# Fitting a minibinder to a coiled-coil helix

A single methionine lies among the leucines, isoleucines and valines of this helical site, which is bordered by charged and polar side chains. The target is a t-SNARE coiled-coil homology domain-containing protein from Pseudomonadota, and an 89-residue minibinder lays two helices along it.

Target sequence: MTGNVENLILERLRRIDQQLGDLRGDVQDLKIRMTAVEEHLVSLQTSLVGLNSRMDRFDERLSRVERRLDLTDHQ

Starting binder: SNLEEILKAIKKLINEIVAKVVSRALDAYSDLVEAIEKGSDSVKDELRKAKRAVRFARRTVRRLIRALKTSKTLKELLEKVKAIKAEVD

Computed backbone of the complex, before any changes:
Amino acid sequence: MTGNVENLILERLRRIDQQLGDLRGDVQDLKIRMTAVEEHLVSLQTSLVGLNSRMDRFDERLSRVERRLDLTDHQ
Amino acid sequence: SNLEEILKAIKKLINEIVAKVVSRALDAYSDLVEAIEKGSDSVKDELRKAKRAVRFARRTVRRLIRALKTSKTLKELLEKVKAIKAEVD
Repeated sequence: MTGNVENLILERLRRIDQQLGDLRGDVQDLKIRMTAVEEHLVSLQTSLVGLNSRMDRFDERLSRVERRLDLTDHQ
Repeated sequence: SNLEEILKAIKKLINEIVAKVVSRALDAYSDLVEAIEKGSDSVKDELRKAKRAVRFARRTVRRLIRALKTSKTLKELLEKVKAIKAEVD
């Protein structure tokens, strides 16, 4: 029979692991919402003639944010 | 444009906040697993540290989500994100 302390440790580890999974979901939700903000800005910028270079930099920076969030996700 | 500069600042801050709190949570989880594998006397303290770090990361990310959902302007969003950054630092 395993001891009560060992069982409590494993149960708490499982709860922490579940919370890390929930954190991954929360980060994914944040990514989706940030993409929606970027899409809104892109719509505004279609009325800003001659700003192609700023649009490229914006897209590149958003991609770096998405990669950084993916790199920090629990796997 | 001014909106692009504000969004740039928001993206930078969100990235810094998330990287910091997720990294802290993952590091605390790794320390806990290591303490368990070694049978360390510190396992109980590492459990508390990991629980705290993961809960803080979740609360912080959810506050960012709420800021994105409730802010009416990018300036308002920036101010909320700055406040969250200050609490994480």

All structures and outcomes here come from computed predictions, not from measured affinities. Each mutant carries one substitution in the binder and is compared with the incumbent, the best design so far.

## Helix 1 at the edge of the site

Would changing asparagine 15 to glutamine be a gain or a loss for predicted binding?

Result: Neither one. Binder Asn15 has no consistent partner, and the longer glutamine only grazes target Arg54. The binder shifts on the target without benefit, and the starting design remains the incumbent.

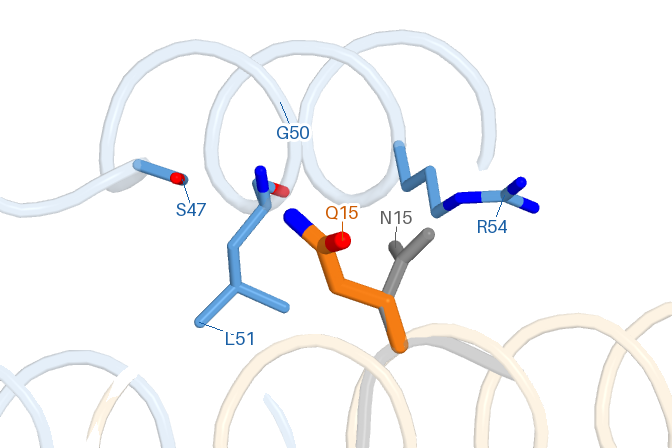
Asparagine 15 to glutamine with the binders overlaid, showing the old side chain in gray, the new in orange, and target Ser47, Gly50, Leu51 and Arg54 in blue. Throughout, dashed lines are the polar contacts of just the one model drawn; the text goes by what most predictions agree on, which may be fewer bonds.

Does glutamate 4 to aspartate make the modelled association less stable?

Result: No, predicted stability is about the same. Both acids hydrogen-bond to target Gln45, so a side chain one carbon shorter appears to do the same job. The binder keeps Glu4.

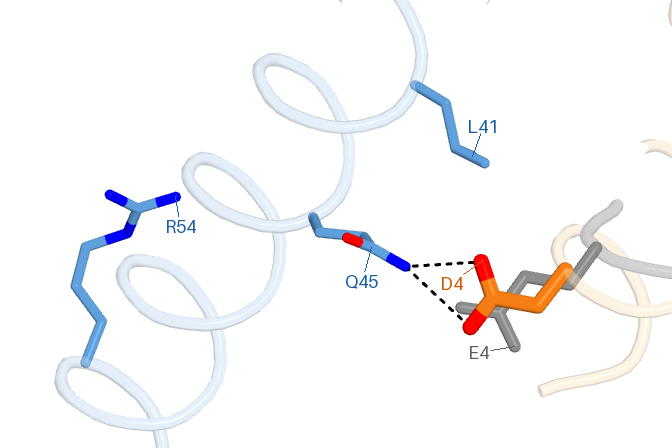
Glutamate 4 to aspartate, with target Leu41, Gln45 and Arg54.

## Opposite the target's aspartates

What is the net effect on predicted binding of changing arginine 58 to histidine?

Result: A predicted net loss. On binder helix 2, Arg58 lies against target Gln19, Asp22 and Leu23 and forms salt bridges with Asp22 and Asp26. Histidine is shorter and mostly uncharged, but the mutant cannot be placed reliably on the target, so the cause is uncertain. Arginine stays.

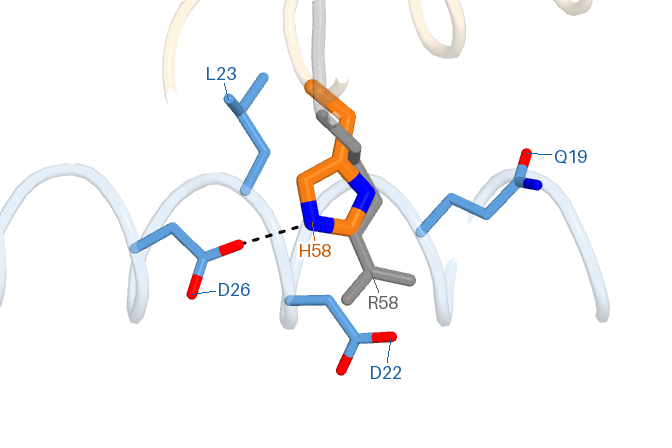
Arginine 58 to histidine, with target Gln19, Asp22, Leu23 and Asp26.

Is tyrosine 29 to arginine bad news for predicted binding?

Result: No, it is very good news, a large predicted gain. On binder helix 1, Tyr29 covers target Leu13, Ile16 and Leu20 and hydrogen-bonds to Asp17. Arginine keeps the Leu20 contact and forms a salt bridge with Asp17. Elsewhere, binder Val33 replaces Leu32 against target Leu13, and binder Leu3 reaches target Leu41.

Arginine probably suits this spot because its carbon stem can rest on leucine while its positive tip meets the acid. This mutant becomes the incumbent.

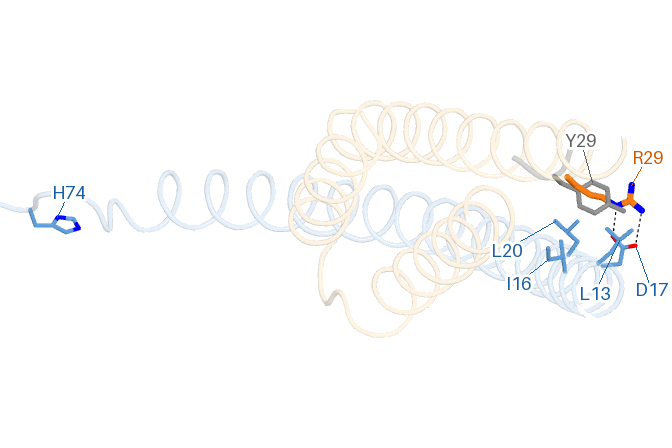
Tyrosine 29 to arginine, with target Leu13, Ile16, Asp17, Leu20 and His74.

## Around target Leu41

Which way does predicted affinity move with leucine 7 to phenylalanine?

Result: Upward, in the model. In the incumbent, Leu7 contacts target Glu38 and Leu41. Phenylalanine keeps both and adds target Met34 and Val37, so its broad ring plausibly buries more nonpolar surface across two helical turns. Phe7 joins Arg29 in the incumbent.

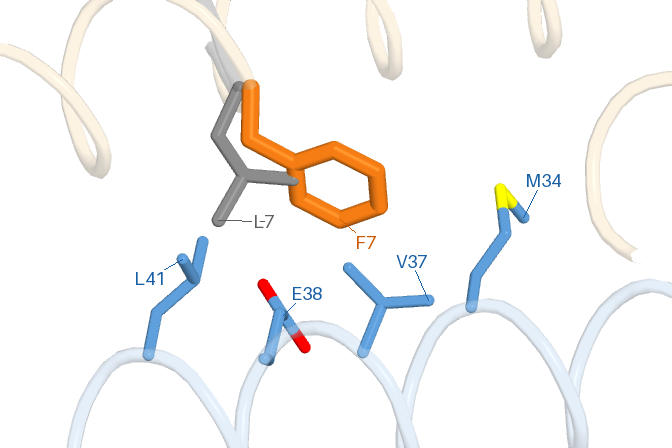
Leucine 7 to phenylalanine, with target Met34, Val37, Glu38 and Leu41.

Is predicted binding lost with glutamate 4 to leucine?

Result: No, it is expected to hold. In this incumbent, Glu4 only brushes target Leu41, Val42 and Gln45. Leucine settles against target Glu38 and Val42, but this extra packing at the end of the interface brings no clear advantage and is not kept.

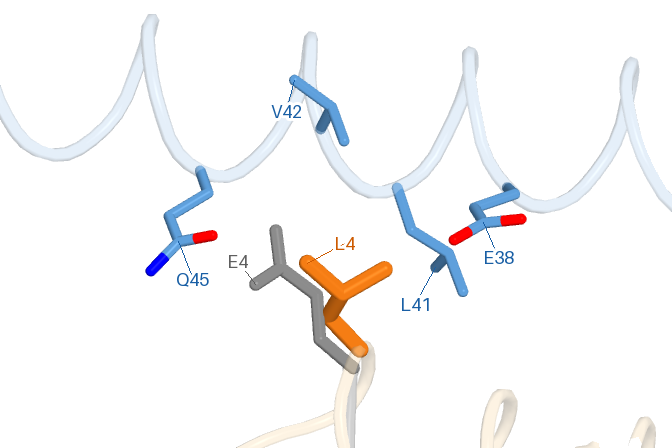
Glutamate 4 to leucine, with target Glu38, Leu41, Val42 and Gln45.

Would leucine 3 to aspartate be a gain or a loss for computed binding?

Result: Neither. Binder Leu3 rests on target Leu41, which aspartate scarcely reaches, while binder Leu68 gains a contact with target Met34. The packing at position 3 seems dispensable or easily offset. The incumbent stands.

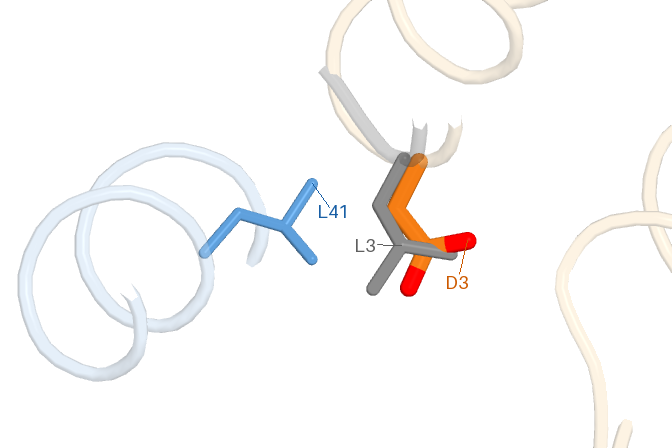
Leucine 3 to aspartate, with target Leu41.

## Along the target's leucine stripe

Does arginine 58 to leucine make the modelled association less stable?

Result: Yes, it is predicted to be far less stable. The salt bridges to target Asp22 and Asp26 disappear, and the binder adopts another placement, with Leu58 against distant target residues Asn52, Met55, Asp56 and Asp59. Leucine may sit poorly in the original acidic surroundings, though so large a move obscures the local cause. It is discarded.

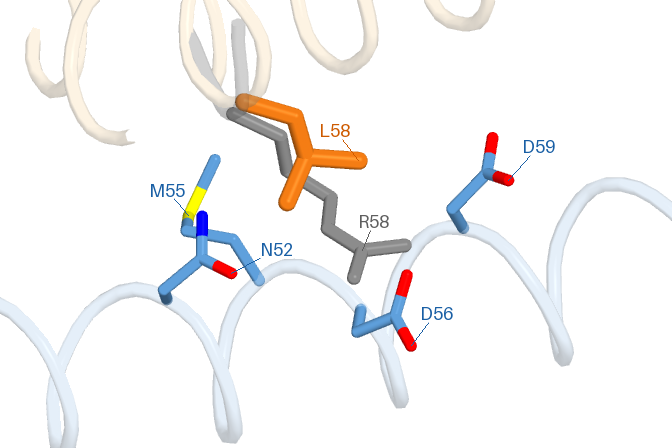
Arginine 58 to leucine with the binders overlaid, beside target Asn52, Met55, Asp56 and Asp59.

What is the net effect on predicted binding of arginine 58 to glutamine?

Result: A large predicted loss. Glutamine can donate hydrogen bonds, yet no dependable arrangement of the complex emerges to compare with arginine's contacts. Polarity alone apparently does not make a suitable replacement, and the binder retains Arg58.

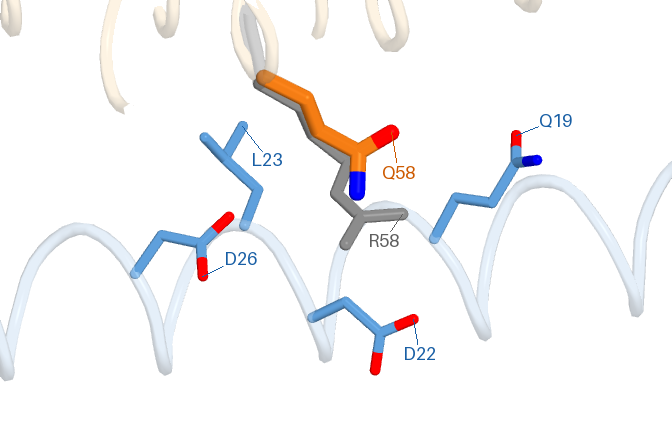
Arginine 58 to glutamine, overlaid on the incumbent's placement, with target Gln19, Asp22, Leu23 and Asp26.

Is leucine 64 to phenylalanine bad news for modelled binding?

Result: No, neither good nor bad. Both side chains reach from helix 2 to target Leu30, so the ring finds no new partner. Binder Glu4 gains target Val42, while binder Ile14, Arg58 and Val61 lose their contacts with target Leu30, Gln19 and Leu23, respectively. Leucine stays.

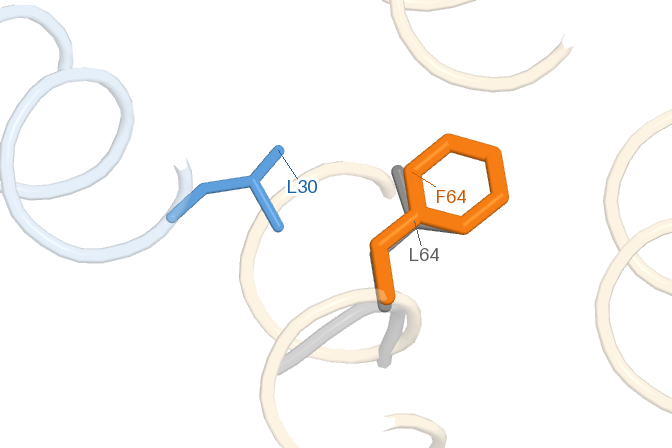
Leucine 64 to phenylalanine, with target Leu30.

Which way does predicted affinity move with arginine 29 to leucine?

Result: Steeply downward, in the model. The incumbent's Arg29 lies on target Leu13 and Leu20 and pairs with Asp17. In the mutant, the binder sits differently and Leu29 meets target Leu62. Tyrosine, arginine and leucine can all pack, but only the first two can bond to the aspartate, which suggests that this interaction helps set the binder's position. Arginine is retained.

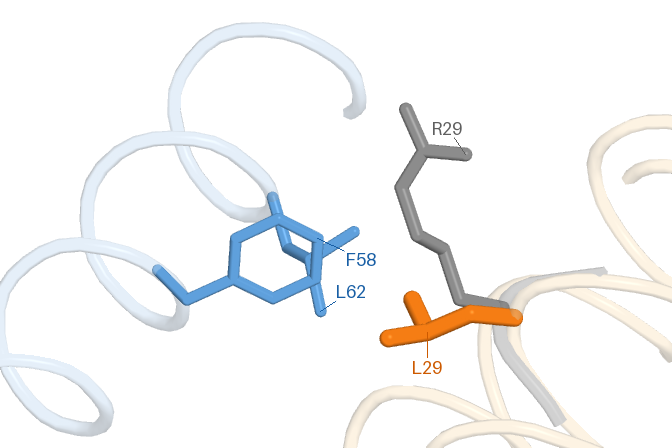
Arginine 29 to leucine with the binders overlaid, beside target Phe58 and Leu62.

Is predicted binding lost with leucine 64 to histidine?

Result: No, the model preserves it. Histidine takes over the contact with target Leu30. Binder Glu4 gains target Val42, while binder Ile14, Val18 and Arg58 part from target Leu30, Val27 and Gln19, respectively. Position 64 appears tolerant, as three different side chains serve about equally. The incumbent is unchanged.

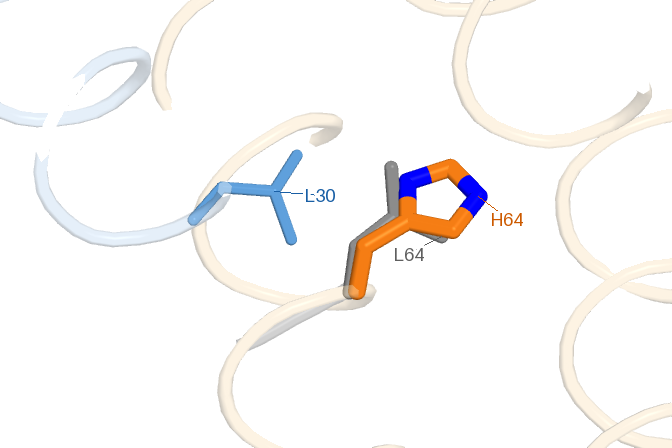
Leucine 64 to histidine, with target Leu30.

Would arginine 58 to alanine be a gain or a loss for predicted binding?

Result: Neither one. Alanine gives up both of arginine's salt bridges and only skims target Leu23, and binder Arg62 also loses its bridge to target Asp26. These bridges therefore seem not to be essential. Histidine, leucine and glutamine may carry a cost that a small methyl group avoids, although the contacts do not explain the difference. The incumbent keeps arginine.

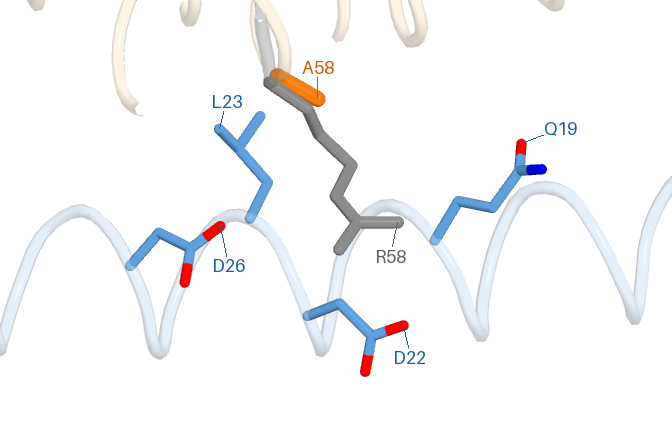
Arginine 58 to alanine, with target Gln19, Asp22, Leu23 and Asp26.

## Near target Gln19 and Leu20

Does leucine 26 to proline make the modelled association less stable?

Result: Yes, predicted stability falls sharply. Binder Leu26 makes only glancing contact with target Leu20. Proline makes no lasting contact, and the binder lies differently on the target. With so little contact to lose, the likely cause is distortion of helix 1, since proline lacks the backbone hydrogen needed for helical hydrogen bonding. The mutant is set aside.

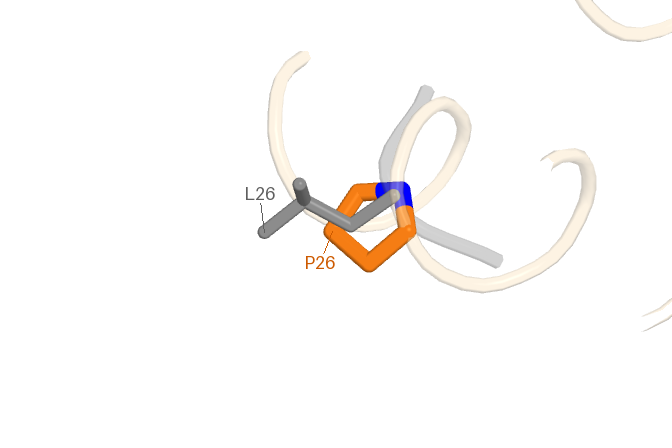
Leucine 26 to proline with the binders overlaid and no target residue near enough to draw.

What is the net effect on computed binding of arginine 58 to glutamate?

Result: A predicted net loss. Arginine's packing and salt bridges give way to faint contact with target Gln19 and Leu23. Unlike alanine, glutamate brings a negative charge toward target Asp22 and Asp26, so repulsion may contribute, though it cannot explain the larger losses with leucine and glutamine. Arginine stays.

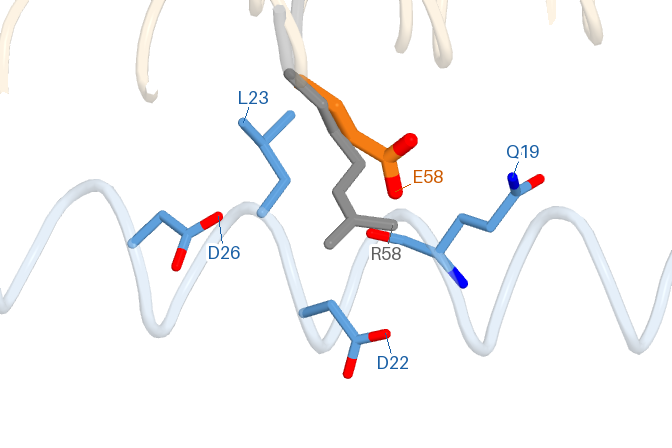
Arginine 58 to glutamate, with target Gln19, Asp22, Leu23 and Asp26.

Is valine 54 to tyrosine bad news for predicted binding?

Result: Yes, very bad news in the model. Both side chains lie against target Gln19 and Leu20, and binder Arg58, one turn along helix 2, loses its contact with target Gln19. That modest change does not account for so large a drop. The bulky ring may crowd a space that suits valine, which is kept.

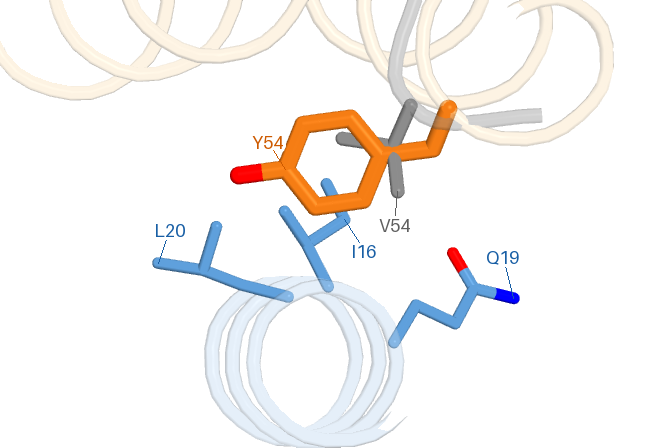
Valine 54 to tyrosine, with target Ile16, Gln19 and Leu20.

## Helix 1 opposite target Glu38 and Gln45

Which way does predicted affinity move with glutamate 4 to aspartate, now that the binder carries Phe7 and Arg29?

Result: Nowhere; the prediction stays put. Aspartate hydrogen-bonds to target Gln45, which glutamate only brushes here. Binder Leu68 gains target Met34, while binder Leu3 loses target Leu41. As in the starting design, the two acids seem interchangeable, and the incumbent stands.

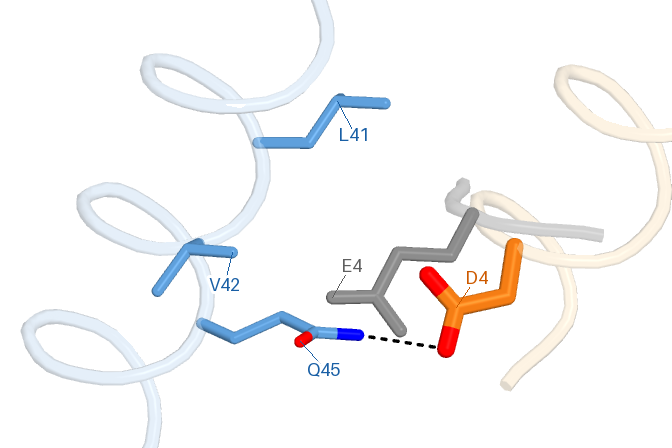
Glutamate 4 to aspartate, with target Leu41, Val42 and Gln45.

Is predicted binding lost with lysine 11 to glutamate?

Result: Yes, predicted binding declines. Binder Lys11 rests on target Met34 and forms a salt bridge with target Glu38. Glutamate keeps the methionine contact but puts two negative charges close together. Trading attraction for repulsion probably explains the loss, and lysine stays.

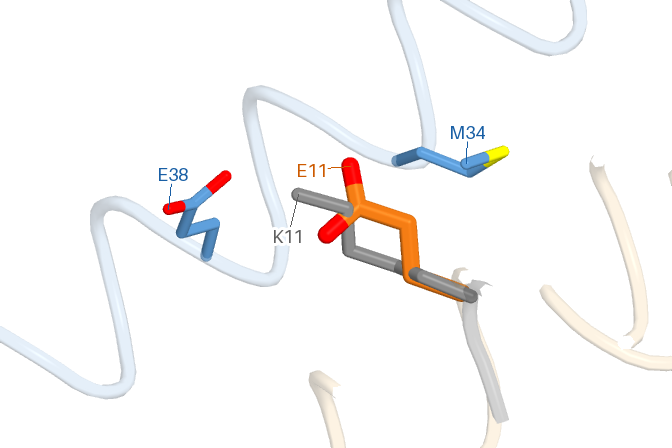
Lysine 11 to glutamate, with target Met34 and Glu38.

## The whole interface

The best design carries two substitutions, tyrosine 29 to arginine and leucine 7 to phenylalanine. Its interface is confidently modelled, and its predicted binding is far better than that of the starting design.

Final binder: SNLEEIFKAIKKLINEIVAKVVSRALDARSDLVEAIEKGSDSVKDELRKAKRAVRFARRTVRRLIRALKTSKTLKELLEKVKAIKAEVD

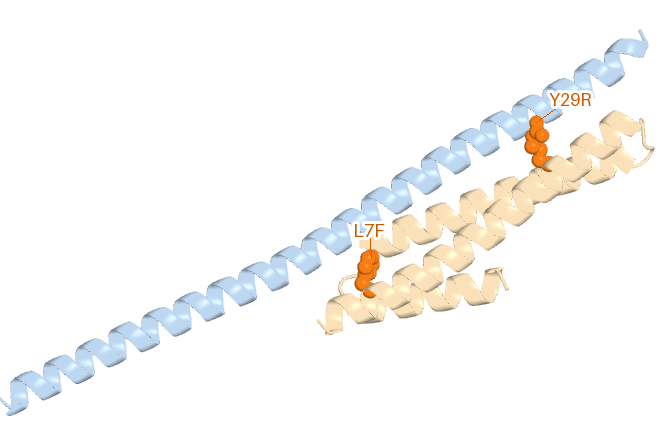
The final complex, with the target in pale blue, the binder in pale orange, and binder Phe7 and Arg29 as orange spheres.

The predictions favor a binder that covers the target's nonpolar stripe from Ile9 to Leu41 and offers positive charges to the acids beside it. Binder Ile14, Val18, Val33, Ile36, Val43, Ala57, Val61, Ile65 and Leu68 supply much of the modelled packing, although none is varied here.

On binder helix 1, the favored residues are arginine at 29 for target Asp17, lysine at 11 for target Glu38, and phenylalanine at 7 to span target Met34 to Leu41. On helix 2, position 54 prefers compact valine to tyrosine. Position 58 accepts arginine or alanine but fares poorly with histidine, leucine, glutamine or glutamate. Binder positions 3, 4 and 64 tolerate the substitutions tried without gaining from them.

The predictions argue against acids at binder positions 11 and 58, a purely nonpolar side chain at 29, a bulky ring at 54, and proline within helix 1, even at a position that hardly meets the target.